Nanobody mutants against ribonuclease VapC

Target, ribonuclease VapC from an unclassified Betaproteobacteria: MLVDTGPLVALFHARDRHHEAAKAILQSNPAALVSTWPVITEACHFLGQAGKRALLAFIRRGGLRLEGLTVDDVPQIDELLVRYEKMDFADATLVLAAEKTGISEIFTVDRRDFETHRTRSGRRFRLLLA
Starting nanobody, the first parent: QVQLQESGGGLVQAGGSLRLSCAASGSLLRFYAVGWYRQAPGKEREQVAGIDLLDDTTYADSVKGRFTISRDNDTVYLQMNSLKPEDTAVYYCAAAFLFEWFSEDDLDYWGQGTQVTVSS

This is the structural model for those sequences.
């Protein structure tokens, strides 16, 4: 499943209001986790140094695979930002990652973030909410 | 559900060594903080050693310098050297997802325990 910024912050910040719910979803779902480096950058902005180090250790230990970006991806990211006025760059990279991987499940803390978004082929996302 | 299994316990003479292992069925100890706990007859269970996601380690004062916790992805070890009769107890491994492992209430999973007996 794809992983948004919210669950990553929730997992690695023990006082986050979604911490226990995010942990429970991760523990009950054996699916491989996938995200993007822009999402990691955004999550690290909200984490203290211990949280950043724990997130990086989680990645290093194979808890999260990162889907890369190239310059060839820029036109599709731009198209997404035009289509979805309030979409941020990190969200756009997750929608692109869904297109590249065929993954339609997104782990998020807010239904509204991905409820209306679609891939270029028109696929809907299945949301796992913390 | 994660199930933890300890191994490596037994009878040893004072001054001897044992190595305990903790493995998980179906899972993901590499993403967990893991601790070794022990309980002697008539006493409360106490933390012996712990290792977090960052491989930072902690030890009870009574075992510091004699015991070493380590991990290999999905297996956690406790190397116990210079054993004393006071180390006689049932040893449990326990795991928590993340960082608050100083309380038994923070641990998600417990093993069934392995007996360590140190004779004089």
């Amino acid at each position: 499943m794809l992983v948004d910024t919210g669950p990553l912050v929730a997992l690695f910040h023990a006082r986050d209001r979604h911490h226990e719910a995010a942990k429970a979803i991760l523990q009950s779902n054996p699916a491989a986790l996938v995200s993007t480096w822009p999402v990691i950058t955004e999550a690290c902005h909200f984490l203290g140094q211990a949280g950043k180090r724990a997130l990086l250790a989680f990645i290093r230990r194979g808890g999260l695979r990162l889907e890369g970006l190239t310059v060839d991806d820029v036109p599709q990211i731009d198209e997404l930002l035009v289509r979805y006025e309030k979409m941020d760059f990190a969200d756009a990279t997750l929608v692109l990652a869904a297109e590249k991987t065929g993954i339609s499940e997104i782990f998020t803390v807010d239904r509204r973030d991905f409820e209306t978004h679609r891939t270029r082929s028109g696929r809907r996302f299945r949301l796992l909410l913390a | 559900q994660v199930q933890l299994q300890e191994s490596g316990g037994g009878l040893v003479q004072a001054g001897g060594s044992l190595r305990l292992s903790c493995a998980a069925s179906g899972s993901l100890l590499r993403f967990y903080a893991v601790g070794w706990y022990r309980q002697a007859p008539g006493k409360e269970r106490e933390q012996v050693a712990g290792i977090d996601l960052l491989d930072d380690t902690t030890y009870a004062d009574s075992v510091k310098g004699r015991f070493t916790i380590s991990r290999d992805n999905d297996t956690v070890y406790l190397q116990m050297n210079s054993l004393k009769p006071e180390d006689t107890a049932v040893y449990y491994c326990a795991a928590a997802f993340l960082f608050e492992w100083f309380s038994e209430d923070d641990l998600d999973y417990w093993g069934q325990g392995t007996q360590v007996t140190v004779s004089s």

Every structure and binding outcome here was computed, not measured, so each effect on binding is a prediction. Residues are numbered sequentially along each chain, and "the parent" is always the best design so far.

1. Serine in place of Phe97 and proline in place of Leu98, both in CDR3, were examined for binding to the target, and the predicted result was a loss relative to the parent. In the parent, Phe97 packed on target Leu11, Lys23, Leu26 and Phe58, while Leu98 packed on target Phe12 and His19. The mutant's pose was too uncertain to describe new contacts. Lost hydrophobic surface is a plausible reason, though the two mutations were not separated. The parent stayed.

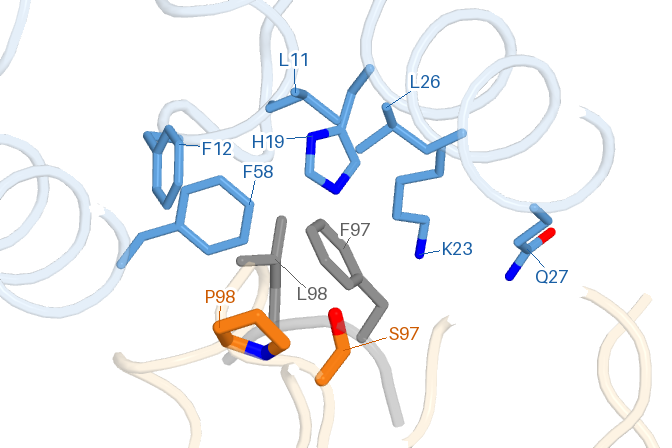
Phe97 and Leu98 (gray) and the serine and proline replacing them (orange), with target Leu11, Phe12, His19, Lys23, Leu26, Gln27 and Phe58 in blue. Here and below, any dashes link polar atoms that lie close in one sampled model; the text counts only contacts that most of the models share.

2. With serine in place of Arg30, leucine in place of Phe31, proline in place of Leu53 and leucine in place of Phe99, the binder was predicted to underperform the parent by a wide margin. Arg30 and Phe31 (CDR1) had packed on target Arg61, Phe31 also touching Phe58, Gly62 and Gly63. Leu53 (CDR2) had made a backbone hydrogen bond to Arg61, and Phe99 (CDR3) had packed on Phe12 and Ala54. No dependable pose emerged. Rigid proline may have disturbed the backbone at position 53, but four mutations came together. The parent stayed.

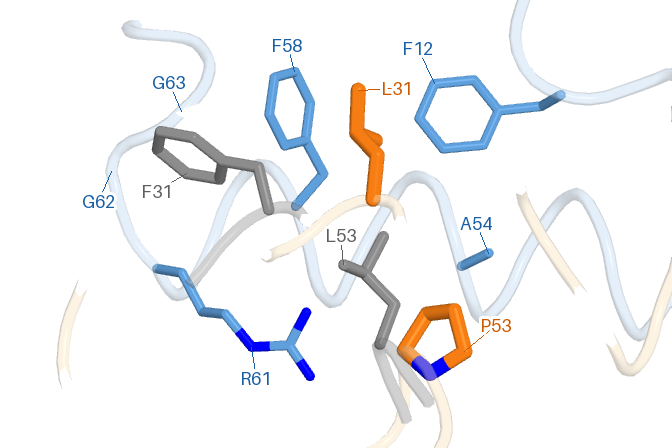
Leucine in place of Phe31 and proline in place of Leu53, near target Phe12, Ala54, Phe58, Arg61, Gly62 and Gly63.

3. Here is the read on leucine in place of Phe31, valine in place of Leu54, leucine in place of Phe102 and glycine in place of Ser103: probably no real difference in affinity. Leu31 still packed on target Phe58, Arg61 and Gly63, losing only Gly62, and Val54 (CDR2) still packed on Arg53. The two CDR3 positions had no steady target contact before or after. Both contacting replacements stayed hydrophobic, which may be why little changed. The parent was kept.

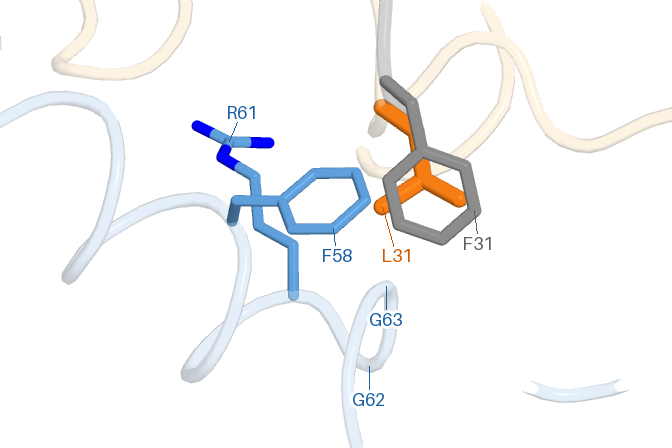
Leucine in place of Phe31, with target Phe58, Arg61, Gly62 and Gly63.

4. Proline in place of Leu98 and leucine in place of Asp108, both in CDR3, presumably left the binder on par with the parent. Pro98 packed on target Ala14 instead of Phe12 and His19. Asp108 had hydrogen-bonded to Gln27; Leu108 packed on Lys23 and Gln27 and made a backbone hydrogen bond to Gln27. Leu53 gained packing on Phe58 and Asp105 a backbone hydrogen bond to Lys23, while Phe97 lost its packing on Lys23. Gains and losses may have balanced. The parent was kept.

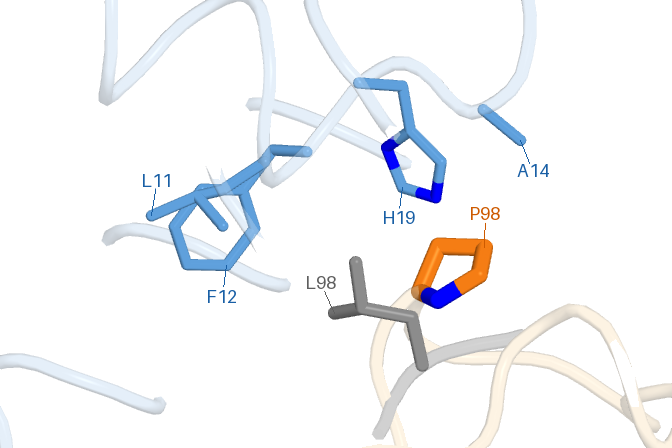
Proline in place of Leu98, with target Leu11, Phe12, Ala14 and His19.

5. Glutamine in place of Asp55 (CDR2) and of Asp108 (CDR3) was examined for binding, and the predicted result was a loss relative to the parent. Asp55 had formed a salt bridge with target Arg61, and Asp108 a hydrogen bond to Gln27. The mutant's pose was not dependable. Glutamine is uncharged and cannot form that salt bridge, a likely part of the loss, though the pair was not separated. The parent stayed.

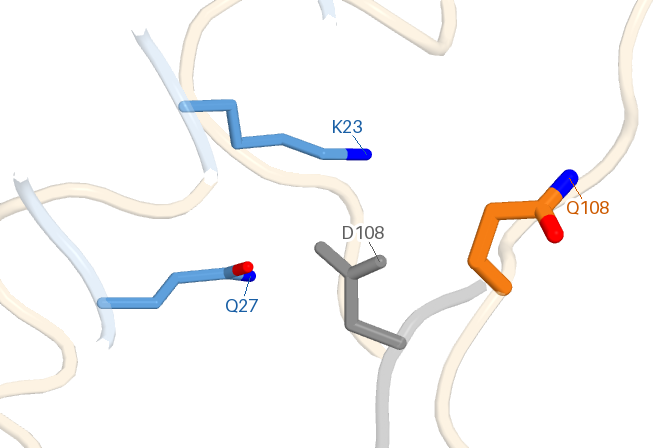
Glutamine in place of Asp108, with target Lys23 and Gln27.

6. With proline in place of Leu98, leucine in place of Asp108 and tryptophan in place of Tyr109, all in CDR3, the binder was predicted to outbind the parent. Tyr109 had only grazed target Gln27; Trp109 packed on it. Leu108 packed on Lys23 and Gln27 and kept a backbone hydrogen bond to Gln27, while Pro98 packed on Phe12 and Ala54. The pose shifted, bringing Val2 onto Pro30, Tyr32 onto Leu26 and Leu53 onto Phe58, while Phe97 lost Lys23 and Phe99 lost Ala54. The first two mutations had made no real difference in mutant 4, so the gain probably traces to tryptophan's larger aromatic surface in their company. This mutant became the parent.

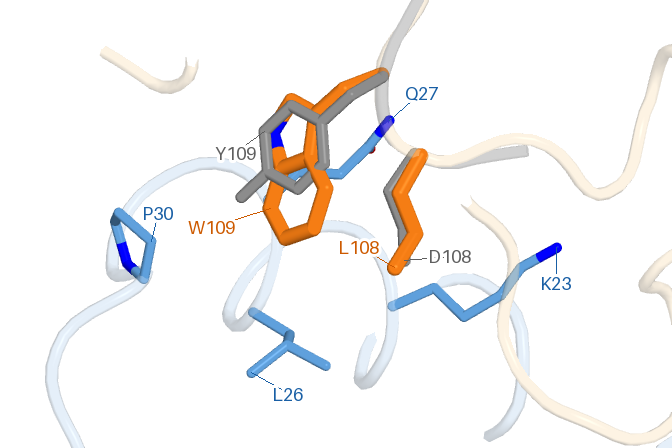
Leucine in place of Asp108 and tryptophan in place of Tyr109, the old binder laid onto the new pose, with target Lys23, Leu26, Gln27 and Pro30.

7. Here is the read on phenylalanine in place of Leu53 (CDR2) and tyrosine in place of Leu108 (CDR3): probably a large loss in affinity. Leu53 had packed on target Ala57 and Phe58 and made a backbone hydrogen bond to Arg61; Leu108 had packed on Lys23 and Gln27, with a backbone hydrogen bond to Gln27. No reliable pose was found. The bulkier aromatic rings may not have fitted, but which one mattered more is unknown. The parent stayed.

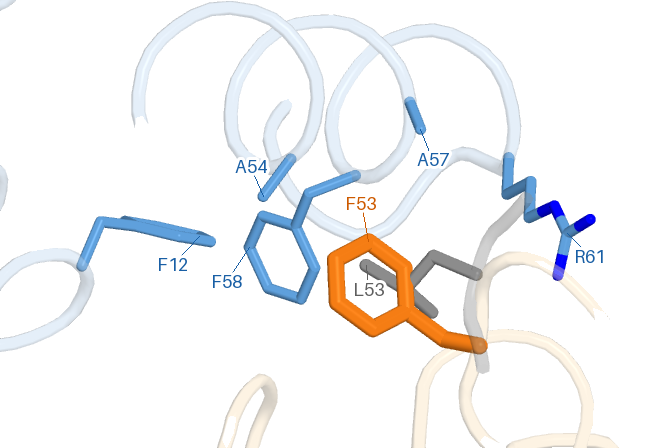
Phenylalanine in place of Leu53, with target Phe12, Ala54, Ala57, Phe58 and Arg61.

8. Isoleucine in place of Leu28 (CDR1), serine in place of Phe97, and glycine in place of both Phe99 and Glu100 (all CDR3) presumably made the binder superior to the parent. Phe97 had packed on target Leu11, Phe12, Leu26 and Phe58; Ser97 hydrogen-bonded to the backbone of Leu11. Phe99 gave up packing on Phe12, Ala50 and Gly51. Glu100 gave up contacts with Ala14 and His19 and a salt bridge with Lys23, but also an unfavorable closeness to Glu20. Position 28 only grazed Pro30 throughout. Tyr32 gained packing on Pro30 and a hydrogen bond to its backbone, and Leu53 gained packing on Arg61. These contacts do not clearly explain the gain. This mutant became the parent.

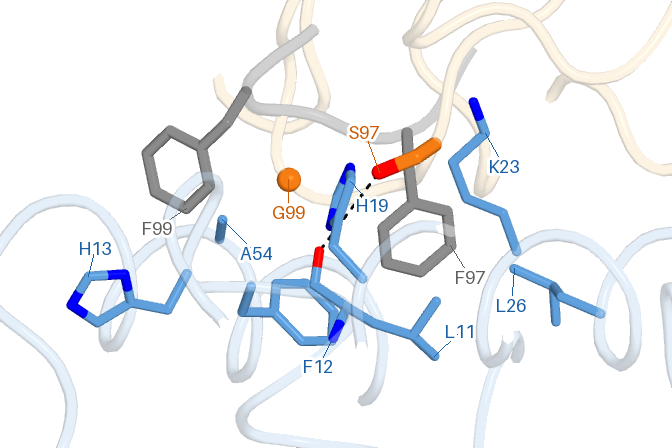
Serine in place of Phe97 and glycine in place of Phe99, with target Leu11, Phe12, His13, His19, Lys23, Leu26 and Ala54.

9. Histidine in place of Trp101 and glutamate in place of Leu108, both in CDR3, were examined for binding, and the predicted result was a large loss relative to the parent. Trp101 had packed on target Phe12, His13, Ala14 and His19; His101 held no steady contact. Glu108 formed a salt bridge with Lys23 but lost Leu108's contacts with Gln27. Contacts from Val2, Arg30 and Tyr32 also disappeared. The smaller ring probably could not replace tryptophan's surface, though glutamate may have contributed. The parent stayed.

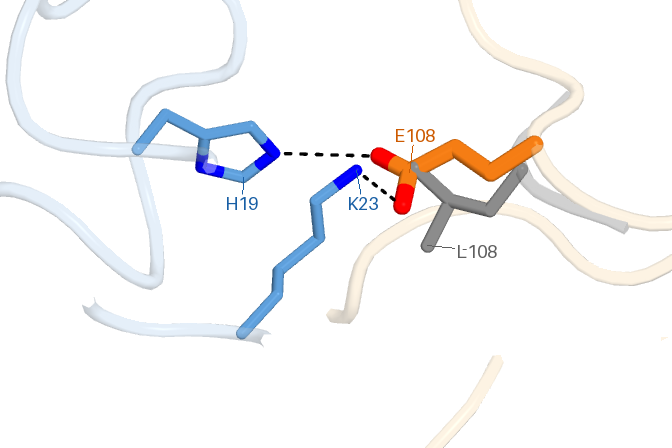
Glutamate in place of Leu108, the old binder laid onto the new pose, with target His19 and Lys23.

10. With phenylalanine in place of Tyr32 (CDR1) and isoleucine in place of Leu53 (CDR2), the binder was predicted to track the parent closely. Phe32 still packed on target Leu26 and Pro30 but lost the hydrogen bond to Pro30's backbone. Ile53 kept its packing on Ala57, Phe58 and Arg61 and its backbone hydrogen bond to Arg61, and added Ala54. Ser97 and Asp106 gained contacts with Lys23, including a salt bridge from Asp106. Similar size and hydrophobicity at position 53 may explain the tolerance there. The parent was kept.

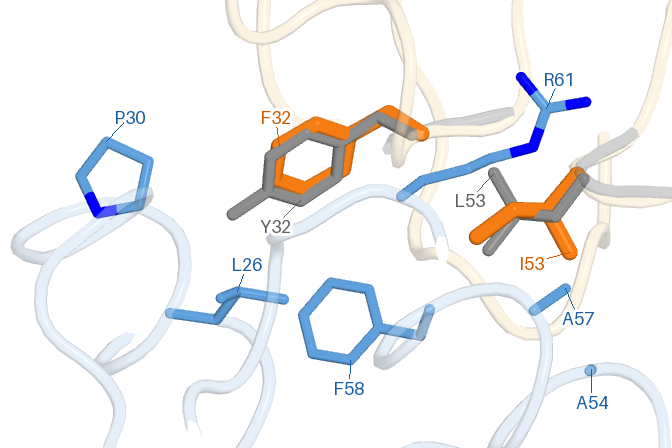
Isoleucine in place of Leu53 and phenylalanine in place of Tyr32, with target Leu26, Pro30, Ala54, Ala57, Phe58 and Arg61.

11. Here is the read on phenylalanine in place of Gly99 and aspartate in place of Leu108, both in CDR3: probably a large loss in affinity. Phe99 packed on target Phe12, where Gly99 had made only slight contact. Asp108 formed a salt bridge with Lys23 and a hydrogen bond to Gln27, but Leu108's packing was gone. Val2 lost Pro30, and Tyr32 lost Leu26 and its hydrogen bond to Pro30's backbone. The new polar contacts apparently did not make up for the lost packing. The parent stayed.

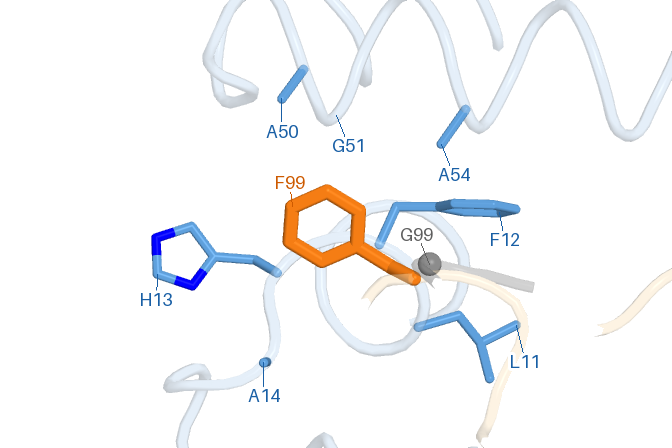
Phenylalanine in place of Gly99, with target Leu11, Phe12, His13, Ala14, Ala50, Gly51 and Ala54.

12. Glycine in place of Tyr32 (CDR1), with glutamine in place of Ser97 and serine in place of Trp101 (both CDR3), presumably made the binder far inferior to the parent. Gly32 and Ser101 kept no steady target contact, whereas Gln97 kept the hydrogen bond to Leu11's backbone and packed on Leu11 and Lys23. The pose shifted: Arg30 found new contacts around Asn29, Pro30 and Ala31 but lost its backbone hydrogen bond to Arg61, and Phe31 lost Phe58 and Arg61. Losing two large aromatic side chains is the likeliest reason. The parent stayed.

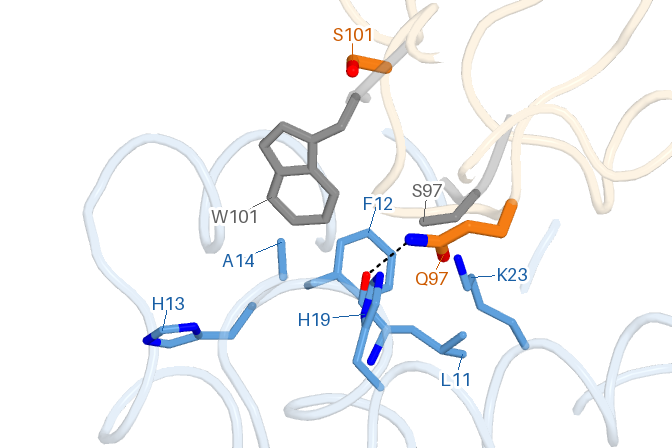
Glutamine in place of Ser97 and serine in place of Trp101, with target Leu11, Phe12, His13, Ala14, His19 and Lys23.

13. Tryptophan in place of Arg30, phenylalanine in place of Tyr32, histidine in place of Leu54 and glutamine in place of Leu108 were examined together for binding, and the predicted result was a large loss relative to the parent. Arg30 had made a backbone hydrogen bond to target Arg61, Leu54 had packed on Arg53, and Leu108 had contacted Lys23 and Gln27. No dependable pose was found. Phe32 had been tolerated in mutant 10, so the other three are likelier causes, but none was isolated. The parent stayed.

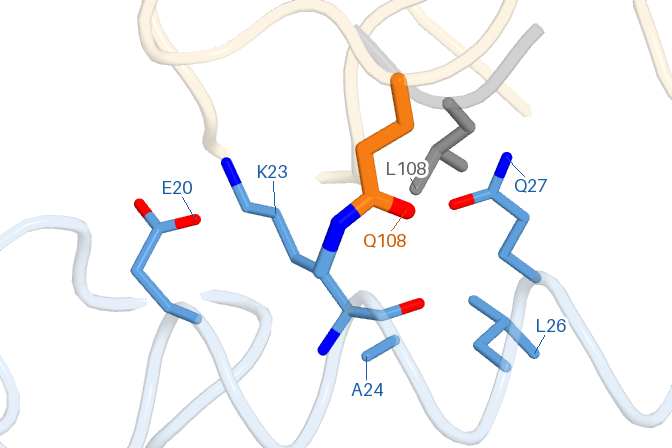
Glutamine in place of Leu108, with target Glu20, Lys23, Ala24, Leu26 and Gln27.

14. With tyrosine in place of Phe31, methionine in place of Tyr32, tyrosine in place of Pro98 and asparagine in place of Leu107, the binder was predicted to underperform the parent. Tyr31 kept all of Phe31's packing, and Tyr98 added target Leu11 to Phe12, Leu26 and Phe58. Met32, however, lost Leu26 and Pro30, and Asn107 lost slight contacts with Lys23 and Gln27. Asp106 gained a salt bridge with Lys23, but Trp101 lost Phe12 and His13, and Leu53 lost Arg61. The lost aromatic packing may have outweighed the gains. The parent stayed.

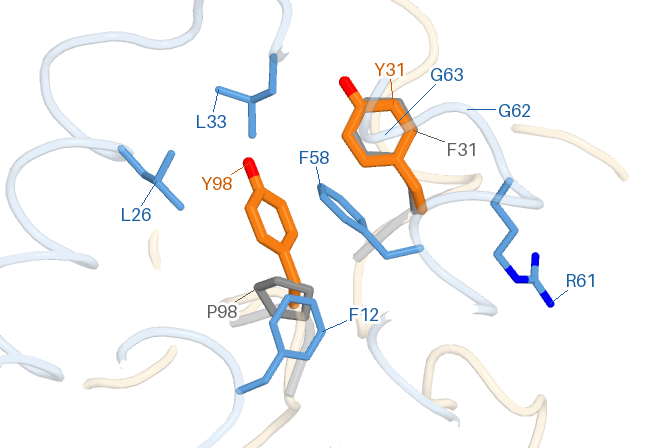
Tyrosine in place of Phe31 and of Pro98, with target Phe12, Leu26, Leu33, Phe58, Arg61, Gly62 and Gly63.

15. Here is the read on glutamate in place of Asp55 (CDR2) and aspartate in place of Ser97 (CDR3): probably a large loss in affinity. Glu55 kept the salt bridge with target Arg61. Asp97 lost the hydrogen bond to Leu11's backbone and only grazed Leu11, His19 and Lys23, while Tyr32 lost its packing on Pro30. These changes do not fully explain so large a drop. The parent stayed.

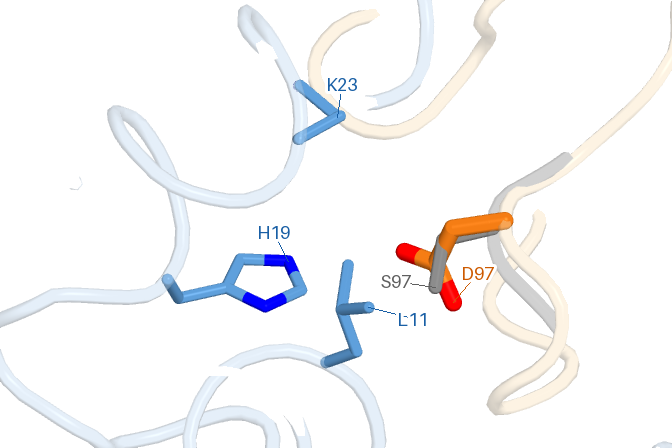
Aspartate in place of Ser97, with target Leu11, His19 and Lys23.

16. Methionine in place of Phe31 (CDR1), alanine in place of Leu54 (CDR2) and serine in place of Asp106 (CDR3) presumably made the binder inferior to the parent. Met31 kept target Gly62 and Gly63 but lost Phe58 and Arg61. Ala54 lost Arg53, and Ser106 lost the hydrogen bond to His19. Tyr32 swapped its Pro30 contacts for Phe58, and Leu53 gained a backbone hydrogen bond to Arg60. Smaller side chains at positions 54 and 106 may have left contacts unfilled. The parent stayed.

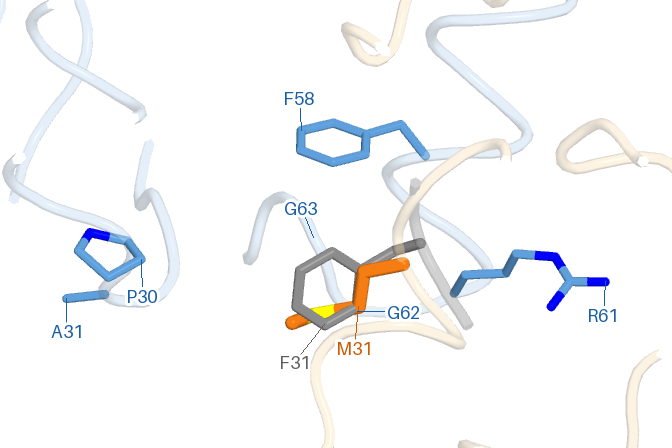
Methionine in place of Phe31, with target Pro30, Ala31, Phe58, Arg61, Gly62 and Gly63.

17. Glutamate in place of Phe31 and proline in place of Ala33, both in CDR1, were examined for binding, and the predicted result was a gain over the parent. Glu31 kept its packing on target Gly62 and Gly63 but gave up Phe58 and Arg61. Position 33 had no steady contact before or after. Arg30 gained a hydrogen bond to Arg61's backbone, Ser97 packed on Lys23, and Tyr32 exchanged Leu26 and Pro30 for Phe58. Negative charge near Arg61 could help, but no salt bridge was modelled, and the two mutations were not separated. This mutant became the parent.

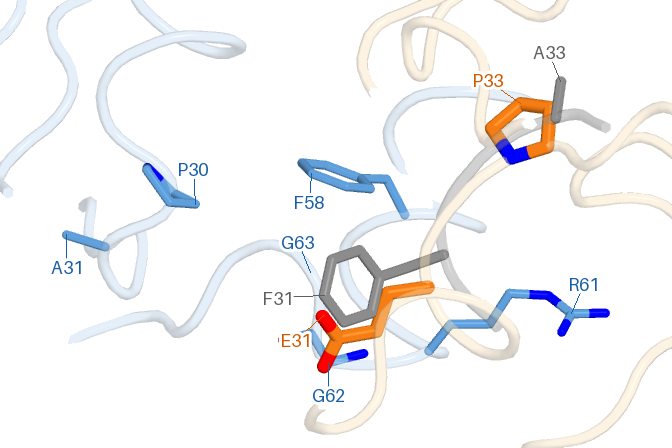
Glutamate in place of Phe31 and proline in place of Ala33, with target Pro30, Ala31, Phe58, Arg61, Gly62 and Gly63.

Mutant 17 was the best design overall, predicted to bind far better than the starting nanobody.

Final sequence: QVQLQESGGGLVQAGGSLRLSCAASGSILREYPVGWYRQAPGKEREQVAGIDLLDDTTYADSVKGRFTISRDNDTVYLQMNSLKPEDTAVYYCAAASPGGWFSEDDLLWWGQGTQVTVSS

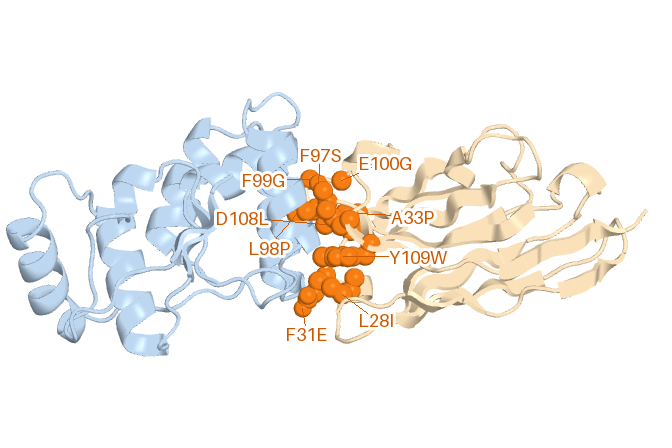
The whole final complex, with the target pale blue, the binder pale orange and the side chains that differ from the start shown as orange spheres.

What this target wants from a binder

The predictions favor a binder that grips two regions. Around target Phe58 and Arg61, they favor a branched aliphatic side chain at position 53: leucine and isoleucine held up, while proline and phenylalanine appeared in badly losing combinations. Position 54 tolerated valine, but alanine and histidine came with losses. Aspartate at 55 is the safest choice for the salt bridge with Arg61; glutamate kept that bridge, yet its combination fared badly. Position 31 is more flexible, since leucine was tolerated and glutamate came with a gain.

Around target Phe12, His19, Lys23 and Gln27, the predictions favor a large aromatic at 101, where histidine and serine both lost contact. Tryptophan at 109 has the clearest support of any mutation. With it in place, leucine is favored at 108: tyrosine, glutamate, aspartate and glutamine all came with large losses, though never alone. An acid at 106 can reach His19 and Lys23. Serine at 97 depended on its surroundings, losing in one combination and gaining in another.

The main things to avoid are trading Trp101 for something small, expecting a new salt bridge with Lys23 to replace hydrophobic packing at 108, and removing the side chain at 32, where phenylalanine was tolerated but glycine came with a large loss.